The target is an AsnC family transcriptional regulator from Pseudomonadota.

Target sequence: MLDPAKVGAGLTVFARVWFKTQDAEVTLRFAEAVRRFPEVMECYLTTGECDAVLRIVTADLHSYWRFQADHLTRIPSVLSVKTDVPMETLKRSYELPVR

Starting antibody Fv, with VH and VL each numbered sequentially: VH: EVQLVESGGGLIQPGGSLRLSCAASGLSFSRSGLSWVRQAPGKGLEWVSVIFYRGRTNYADSVKGRFTISRDNSKNTLYLQMNSLRAEDTAVYYCARLSFGFDSWGQGTLVTVSS VL: DIQMTQSPSSLSASVGDRVTITCQASQDIYLEFNWYQQKPGKAPKLLIYDISNLQTGVPSRFSGSGSGTDFTFTISSLQPEDIATYYCQQDYQGTFTFGQGTRLEIK

Here is the predicted structure of the unmutated complex.
Amino acid sequence: MLDPAKVGAGLTVFARVWFKTQDAEVTLRFAEAVRRFPEVMECYLTTGECDAVLRIVTADLHSYWRFQADHLTRIPSVLSVKTDVPMETLKRSYELPVR
Amino acid sequence: EVQLVESGGGLIQPGGSLRLSCAASGLSFSRSGLSWVRQAPGKGLEWVSVIFYRGRTNYADSVKGRFTISRDNSKNTLYLQMNSLRAEDTAVYYCARLSFGFDSWGQGTLVTVSS
Amino acid sequence: DIQMTQSPSSLSASVGDRVTITCQASQDIYLEFNWYQQKPGKAPKLLIYDISNLQTGVPSRFSGSGSGTDFTFTISSLQPEDIATYYCQQDYQGTFTFGQGTRLEIK
């Protein structure tokens, strides 16, 4: 059984991403870039305030800032990134609500 | 095909104001970033301003505080309001679409600022 | 503010020659670097985006390379229709700066 801290996966953050422009080519190129990063566990295009939300897992905060600086902000078409570090998990469920 | 057509250029005295328009067609206007780029006679290209598709704007230092970029998605039109014009603002002003780089350009409109 | 320094300011070459133009950024701009062509009396045209990607419809004799602060534009075999001024441009983090331009003439 893998312990996240022992395998360098002790921090989860959520990154909100804004694009310079939005078209199918931008979205495709962003998705291709993100798929190459093992640190990115989930990536969703959103209709809300930002263009995409990523769940990213790194060893610690220093590793996350390096990942953001070295990779995420360097993806062409990315205008800005804002990071949310969870303070506390209040609920997590994998069971679908039926009925 | 993308088409961008600038208008509103002309002769104006220093200190005056002018509004440029860029009519756009053949693109998803509301999803596009848009920019103004100018070229003084016999000189190189100079970026002026950008409006990203979500509405965030940015300006070159040389025009900050004097120029305002805006868009009207219902008319597929980009605007540049130019106030406190100076002789060094004399240029052909191009409208351009932002994608990976400026991948579509209008033919430009000439603004001359002269006493 | 990011400065883009382009060299040479002009050059003259024969049809069939290999032509090289360089551009230097005042800071690391990573992949956010483009090349444009402007023919006399015309609007600029994007040739190469993100250092090395050819825009649709651009002939394969055009290429770009480089990284960090140093970038190179190459025409492998100059053609008569390549008479133009060429501009480099950064688009890093919501600002845009063009180089001074390189005027290319055919001998």

All structures and changes in binding described here are predicted, not measured.

Problem. How does VH F100M stack up against the starting design, our first reference, on predicted binding?

Solution. Roughly level, so the reference stays. In CDR-H3, VH Phe100 packs against the target's helical Glu25, Val26 and Arg29, and against Pro76. Methionine keeps the helix contacts, while VL Glu32 takes over Pro76. A flexible hydrophobic side chain apparently serves as well as a ring.

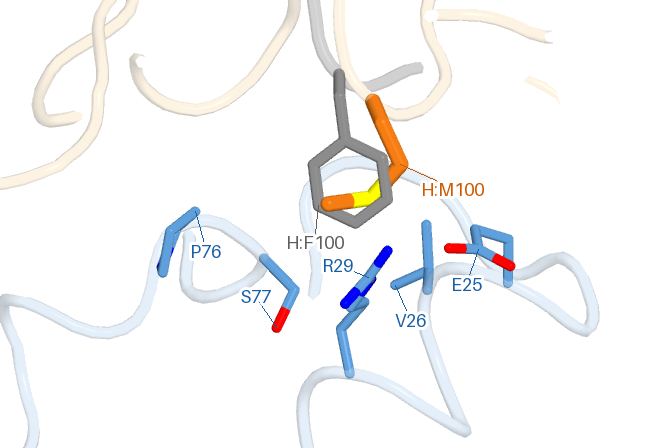
VH F100M, old side chain gray and new orange, with target Glu25, Val26, Arg29 and Pro76 in blue. Each close-up shows one of several predicted models, with close polar atoms joined by dashes; a bond that most other predictions lack is treated as absent in the text.

Problem. How does VH S99R + VL L31D alter the modelled interaction?

Solution. It leaves it about the same, and neither edit is kept. In CDR-H3, VH Ser99 hydrogen-bonds to target Asp23, whereas arginine forms salt bridges with both Asp23 and Glu25. In CDR-L1, aspartate gives up most of VL Leu31's packing on target Pro76. A gain and a loss may be cancelling.

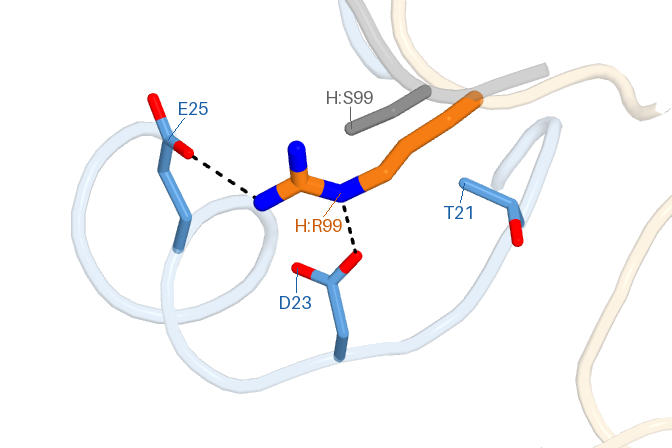
VH S99R with target Thr21, Asp23 and Glu25.

Problem. Does VH S99R + VL E32S cost any predicted binding?

Solution. No, it gains a great deal and becomes the reference. VH Arg99 again bridges target Asp23 and Glu25, this time with VL Leu31 intact. Serine at VL 32, in CDR-L1, gives up glutamate's salt bridge to target Lys20, which gains a hydrogen bond from the VL Gln93 backbone. Arginine plausibly suits the acidic patch, but neither edit is tested alone, so the credit is shared.

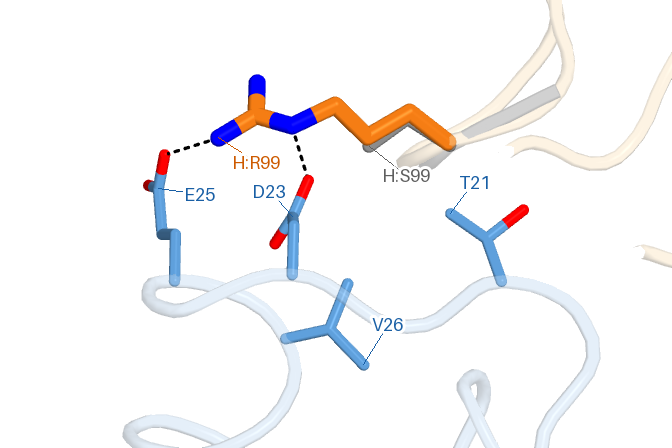
VH S99R with target Thr21, Asp23, Glu25 and Val26.

Problem. Where does VH F52W + VL Y30L stand against the reference in predicted binding?

Solution. Far behind, and it is discarded. VH Phe52, in CDR-H2, rests on target Lys20 and Leu79, and VL Tyr30, in CDR-L1, on target Arg74. The variant has no reliable placement on the target, so contacts cannot show which edit is responsible.

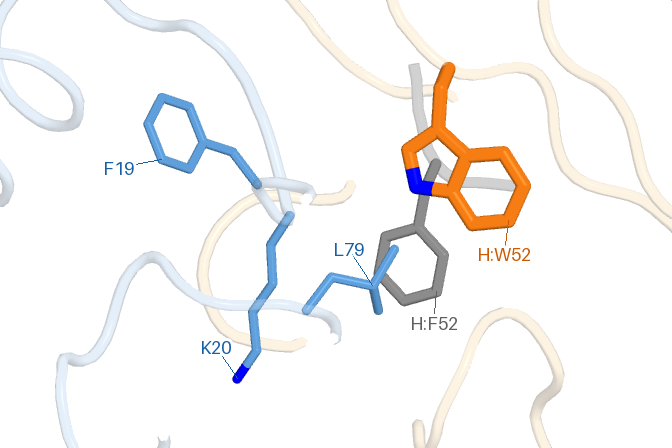
VH F52W with target Phe19, Lys20 and Leu79.

Problem. What does VH Y53S do to the computed interaction?

Solution. It enhances it, and the variant becomes the reference. VH Tyr53, in CDR-H2, packs on target Thr21, Gln22 and Asp51 and hydrogen-bonds to Asp51. Serine retains Gln22 and adds a backbone-to-backbone hydrogen bond with Lys20, while VH Arg56 gains a bond to target Ser80. The smaller side chain probably lets the main chains settle together.

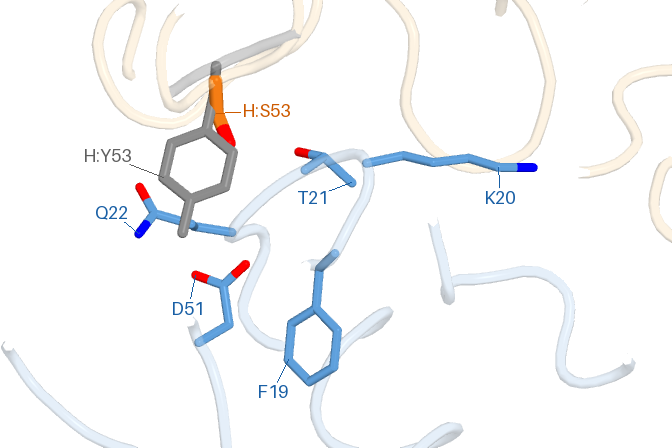
VH Y53S with target Lys20, Thr21, Gln22 and Asp51.

Problem. Is there a predicted price for VH F52N?

Solution. Yes, binding weakens, so VH Phe52 stays. Asparagine still touches target Leu79 and hydrogen-bonds to Asp51 and the Phe19 backbone. However, the ring's packing on Lys20 goes, as do that residue's bonds to VH Ser53 and VL Gln93. The new polar contacts seem a poor exchange.

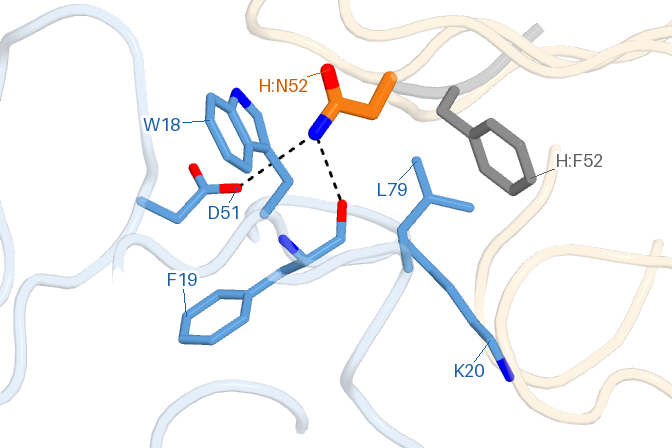
VH F52N with target Phe19, Lys20, Asp51 and Leu79.

Problem. How does VH G33L compare with the reference on modelled binding?

Solution. It falls far behind and is dropped. VH Gly33, in CDR-H1, only grazes target Lys20 and Thr21. Leucine packs on Lys20, but the binder shifts, losing the main-chain bonds from VH Arg31 to target Gln22 and from VH Ser53 to Lys20. There is probably too little room for a bulky side chain.

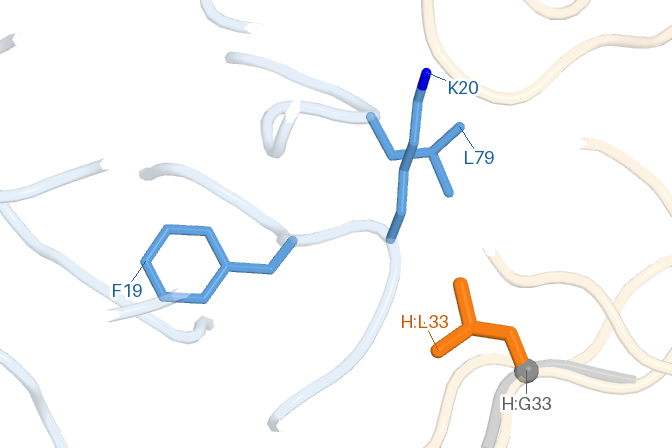
VH G33L, with the old binder overlaid on the new pose, beside target Phe19, Lys20 and Leu79.

Problem. How does VH S53E change the predicted interaction?

Solution. It diminishes it, so VH Ser53 remains. Glutamate keeps the main-chain bond to target Lys20 and packs on Lys20 and Thr21 instead of Gln22. It also brings a negative charge close to target Asp51, and repulsion is the likely penalty.

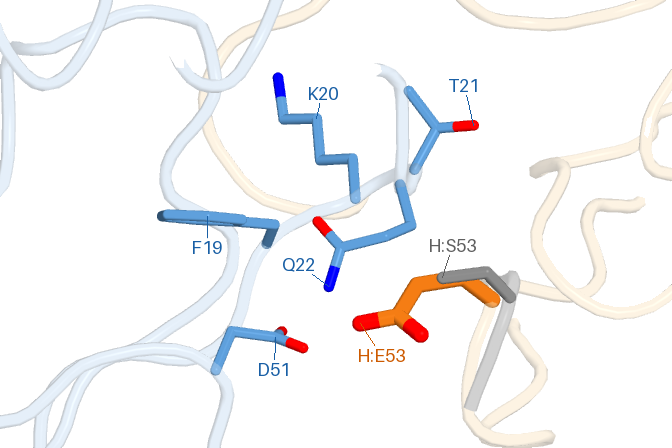
VH S53E with target Lys20, Thr21, Gln22 and Asp51.

Problem. Does VH S53Y + VH R54H sacrifice any computed binding?

Solution. Yes, a great deal, and the reference stands. Tyrosine restores its old contacts at the expense of the main-chain bond to target Lys20. VH Arg54, in CDR-H2, forms a salt bridge with target Asp51 and bonds to the Gly48 and Cys50 backbone, whereas histidine only packs on Trp18. Tyrosine is already known to rank below serine, and histidine may deepen the loss.

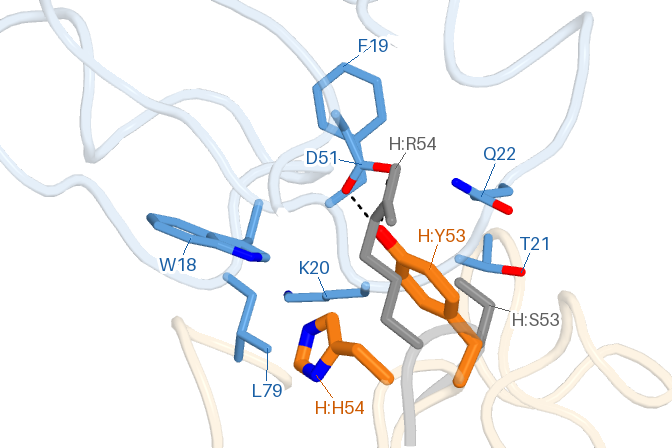
VH S53Y + VH R54H with target Trp18, Lys20, Gln22 and Asp51.

Problem. How does VH R54L stack up in predicted binding?

Solution. Roughly level, and the reference is unchanged. Leucine loses arginine's salt bridge and hydrogen bonds, but still packs on target Cys50 and Asp51 and adds Trp18. Packing can apparently stand in for charge here.

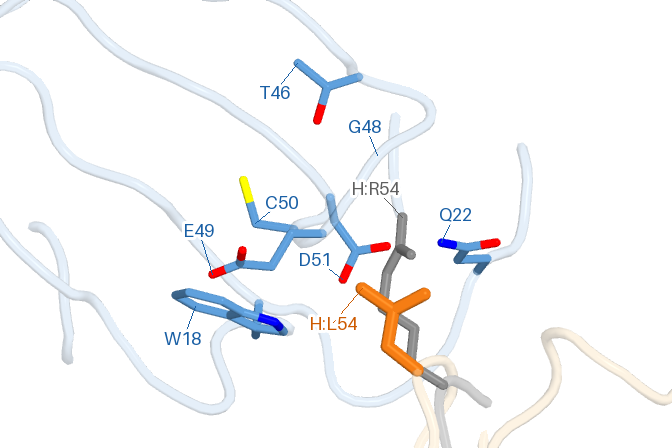
VH R54L with target Trp18, Gly48, Cys50 and Asp51.

Problem. What effect does VL Y30E have on the modelled interaction?

Solution. It diminishes it sharply and is not kept. Like tyrosine, glutamate packs on target Arg74, with no salt bridge despite the opposite charges. Elsewhere, VH Ser53 and VL Gln93 lose their bonds to target Lys20. The ring may steady the whole arrangement, though the local contacts do not explain so large a drop.

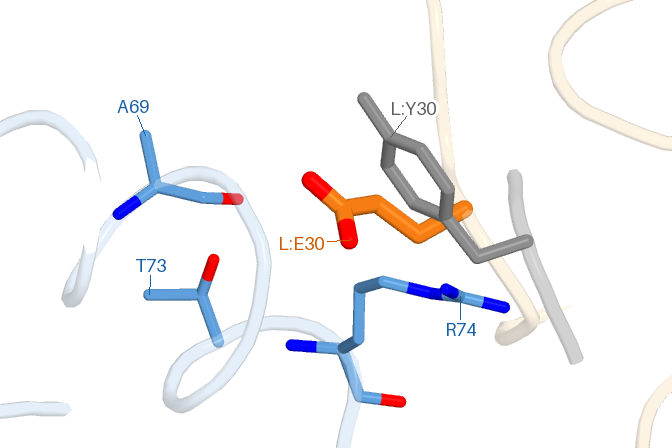
VL Y30E with target Ala69, Thr73 and Arg74.

Problem. Does this step, VL D91S + VL G94F, cost any predicted binding?

Solution. No, binding holds, and the reference carries on. In CDR-L3, VL 91 bonds to target Lys20 through its backbone, which serine does equally well. Phenylalanine packs on target Leu79, which glycine only brushes. Losing the VH Arg56 bond to target Ser80 and the VL Asp50 salt bridge to target Arg29 may offset that gain.

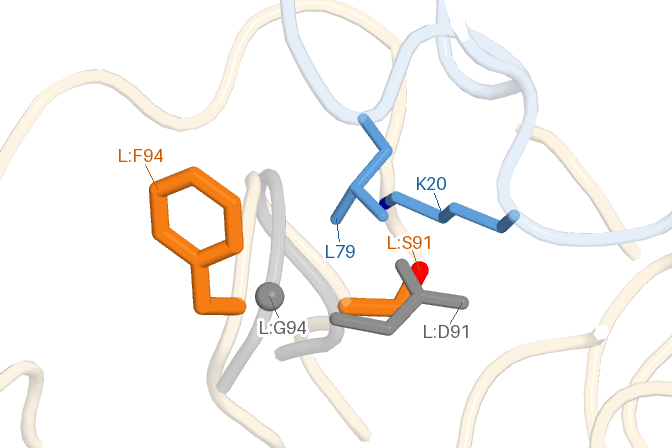
VL D91S + VL G94F with target Lys20 and Leu79.

Problem. Where does VH R54K + VL Y92K rank on computed binding?

Solution. Behind the reference, which stays. VH Lys54 keeps arginine's polar contacts but not its packing on target Cys50 and Asp51. VL 92, in CDR-L3, makes little contact as either residue. The VL Asp50 salt bridge to target Arg29 disappears, along with the VH Ser53 and VL Gln93 bonds to target Lys20. Neither edit can be singled out.

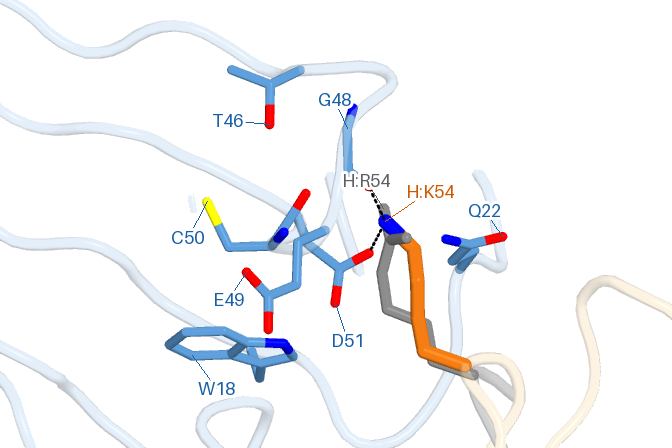
VH R54K with target Gly48, Cys50 and Asp51.

Problem. How does VH V50L + VH R54K alter the predicted interaction?

Solution. It greatly diminishes it, and both edits are dropped. VH Lys54 again bridges target Asp51 and bonds to the neighboring backbone. VH Val50, in CDR-H2, has no stable target contact, and leucine just reaches Leu79. VH Phe52 and Ser53 both lose their hold on target Lys20. Leucine may crowd the loop, but lysine appears in both weakened variants and could contribute.

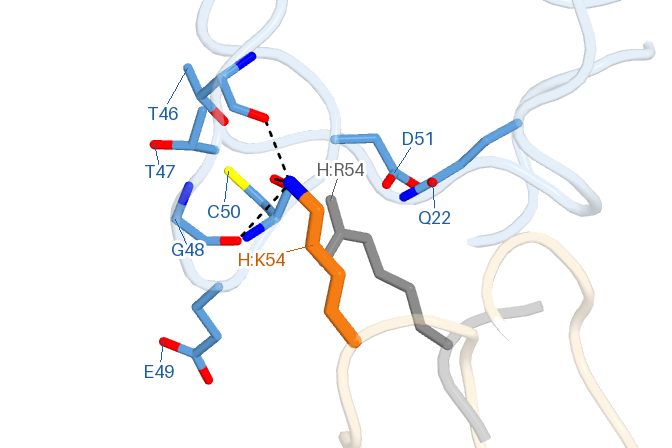
VH R54K with target Thr46, Gly48, Cys50 and Asp51.

Problem. Does VL Q93Y give up any modelled binding?

Solution. Yes, some is lost, so VL Gln93 stays in CDR-L3. Tyrosine preserves the backbone bond to target Lys20 and adds packing on Thr73 and Leu79, while VH Ser53 loses contact with target Gln22. These changes do not clearly explain the decline.

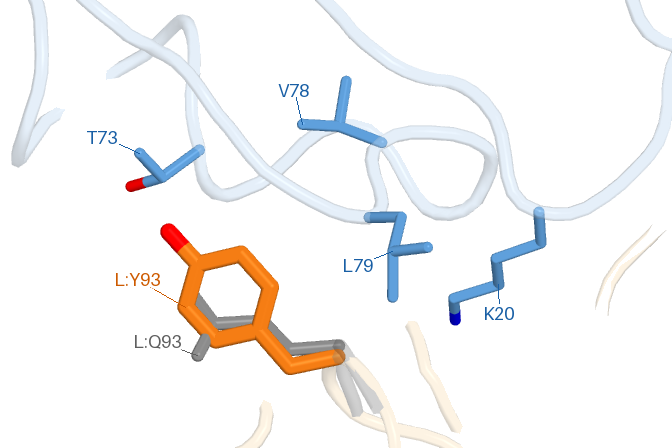
VL Q93Y with target Lys20, Thr73 and Leu79.

The best design carries VH Y53S + VH S99R + VL E32S. Its predicted binding is far better than the start's, with moderate confidence in the interface.

Final sequence: VH: EVQLVESGGGLIQPGGSLRLSCAASGLSFSRSGLSWVRQAPGKGLEWVSVIFSRGRTNYADSVKGRFTISRDNSKNTLYLQMNSLRAEDTAVYYCARLRFGFDSWGQGTLVTVSS VL: DIQMTQSPSSLSASVGDRVTITCQASQDIYLSFNWYQQKPGKAPKLLIYDISNLQTGVPSRFSGSGSGTDFTFTISSLQPEDIATYYCQQDYQGTFTFGQGTRLEIK

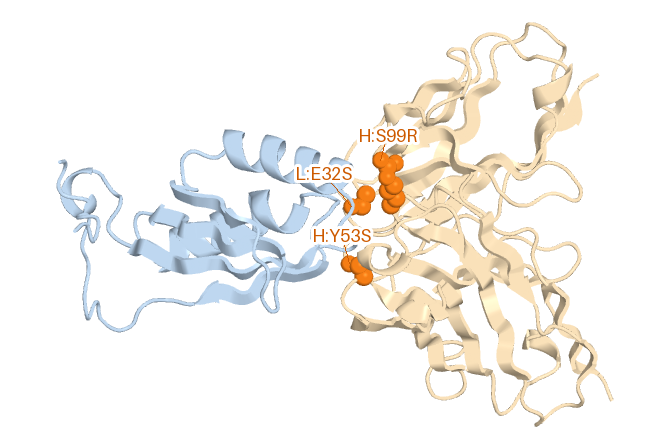
The final complex, target pale blue and binder pale orange, with changed side chains as orange spheres.

The predictions favor a close fit to the target's Lys20 to Gln22 loop, held by backbone bonds from VH Arg31, VH Ser53, VL Asp91 and VL Gln93. That fit goes with glycine at VH 33, a small neutral residue at VH 53, and phenylalanine at VH 52 covering target Lys20 and Leu79. Arginine at VH 99 meets target Asp23 and Glu25, and is favored together with serine at VL 32.

Around this core, the predictions favor keeping tyrosine at VL 30 against target Arg74. They accept phenylalanine or methionine at VH 100 against the helix, and arginine or leucine at VH 54 beside target Cys50 and Asp51. They disfavor bulk at VH 33, asparagine at VH 52, tyrosine or glutamate at VH 53, glutamate at VL 30 and tyrosine at VL 93. Extra contacts generally fail to pay when the hold on the target's Lys20 loop is disturbed.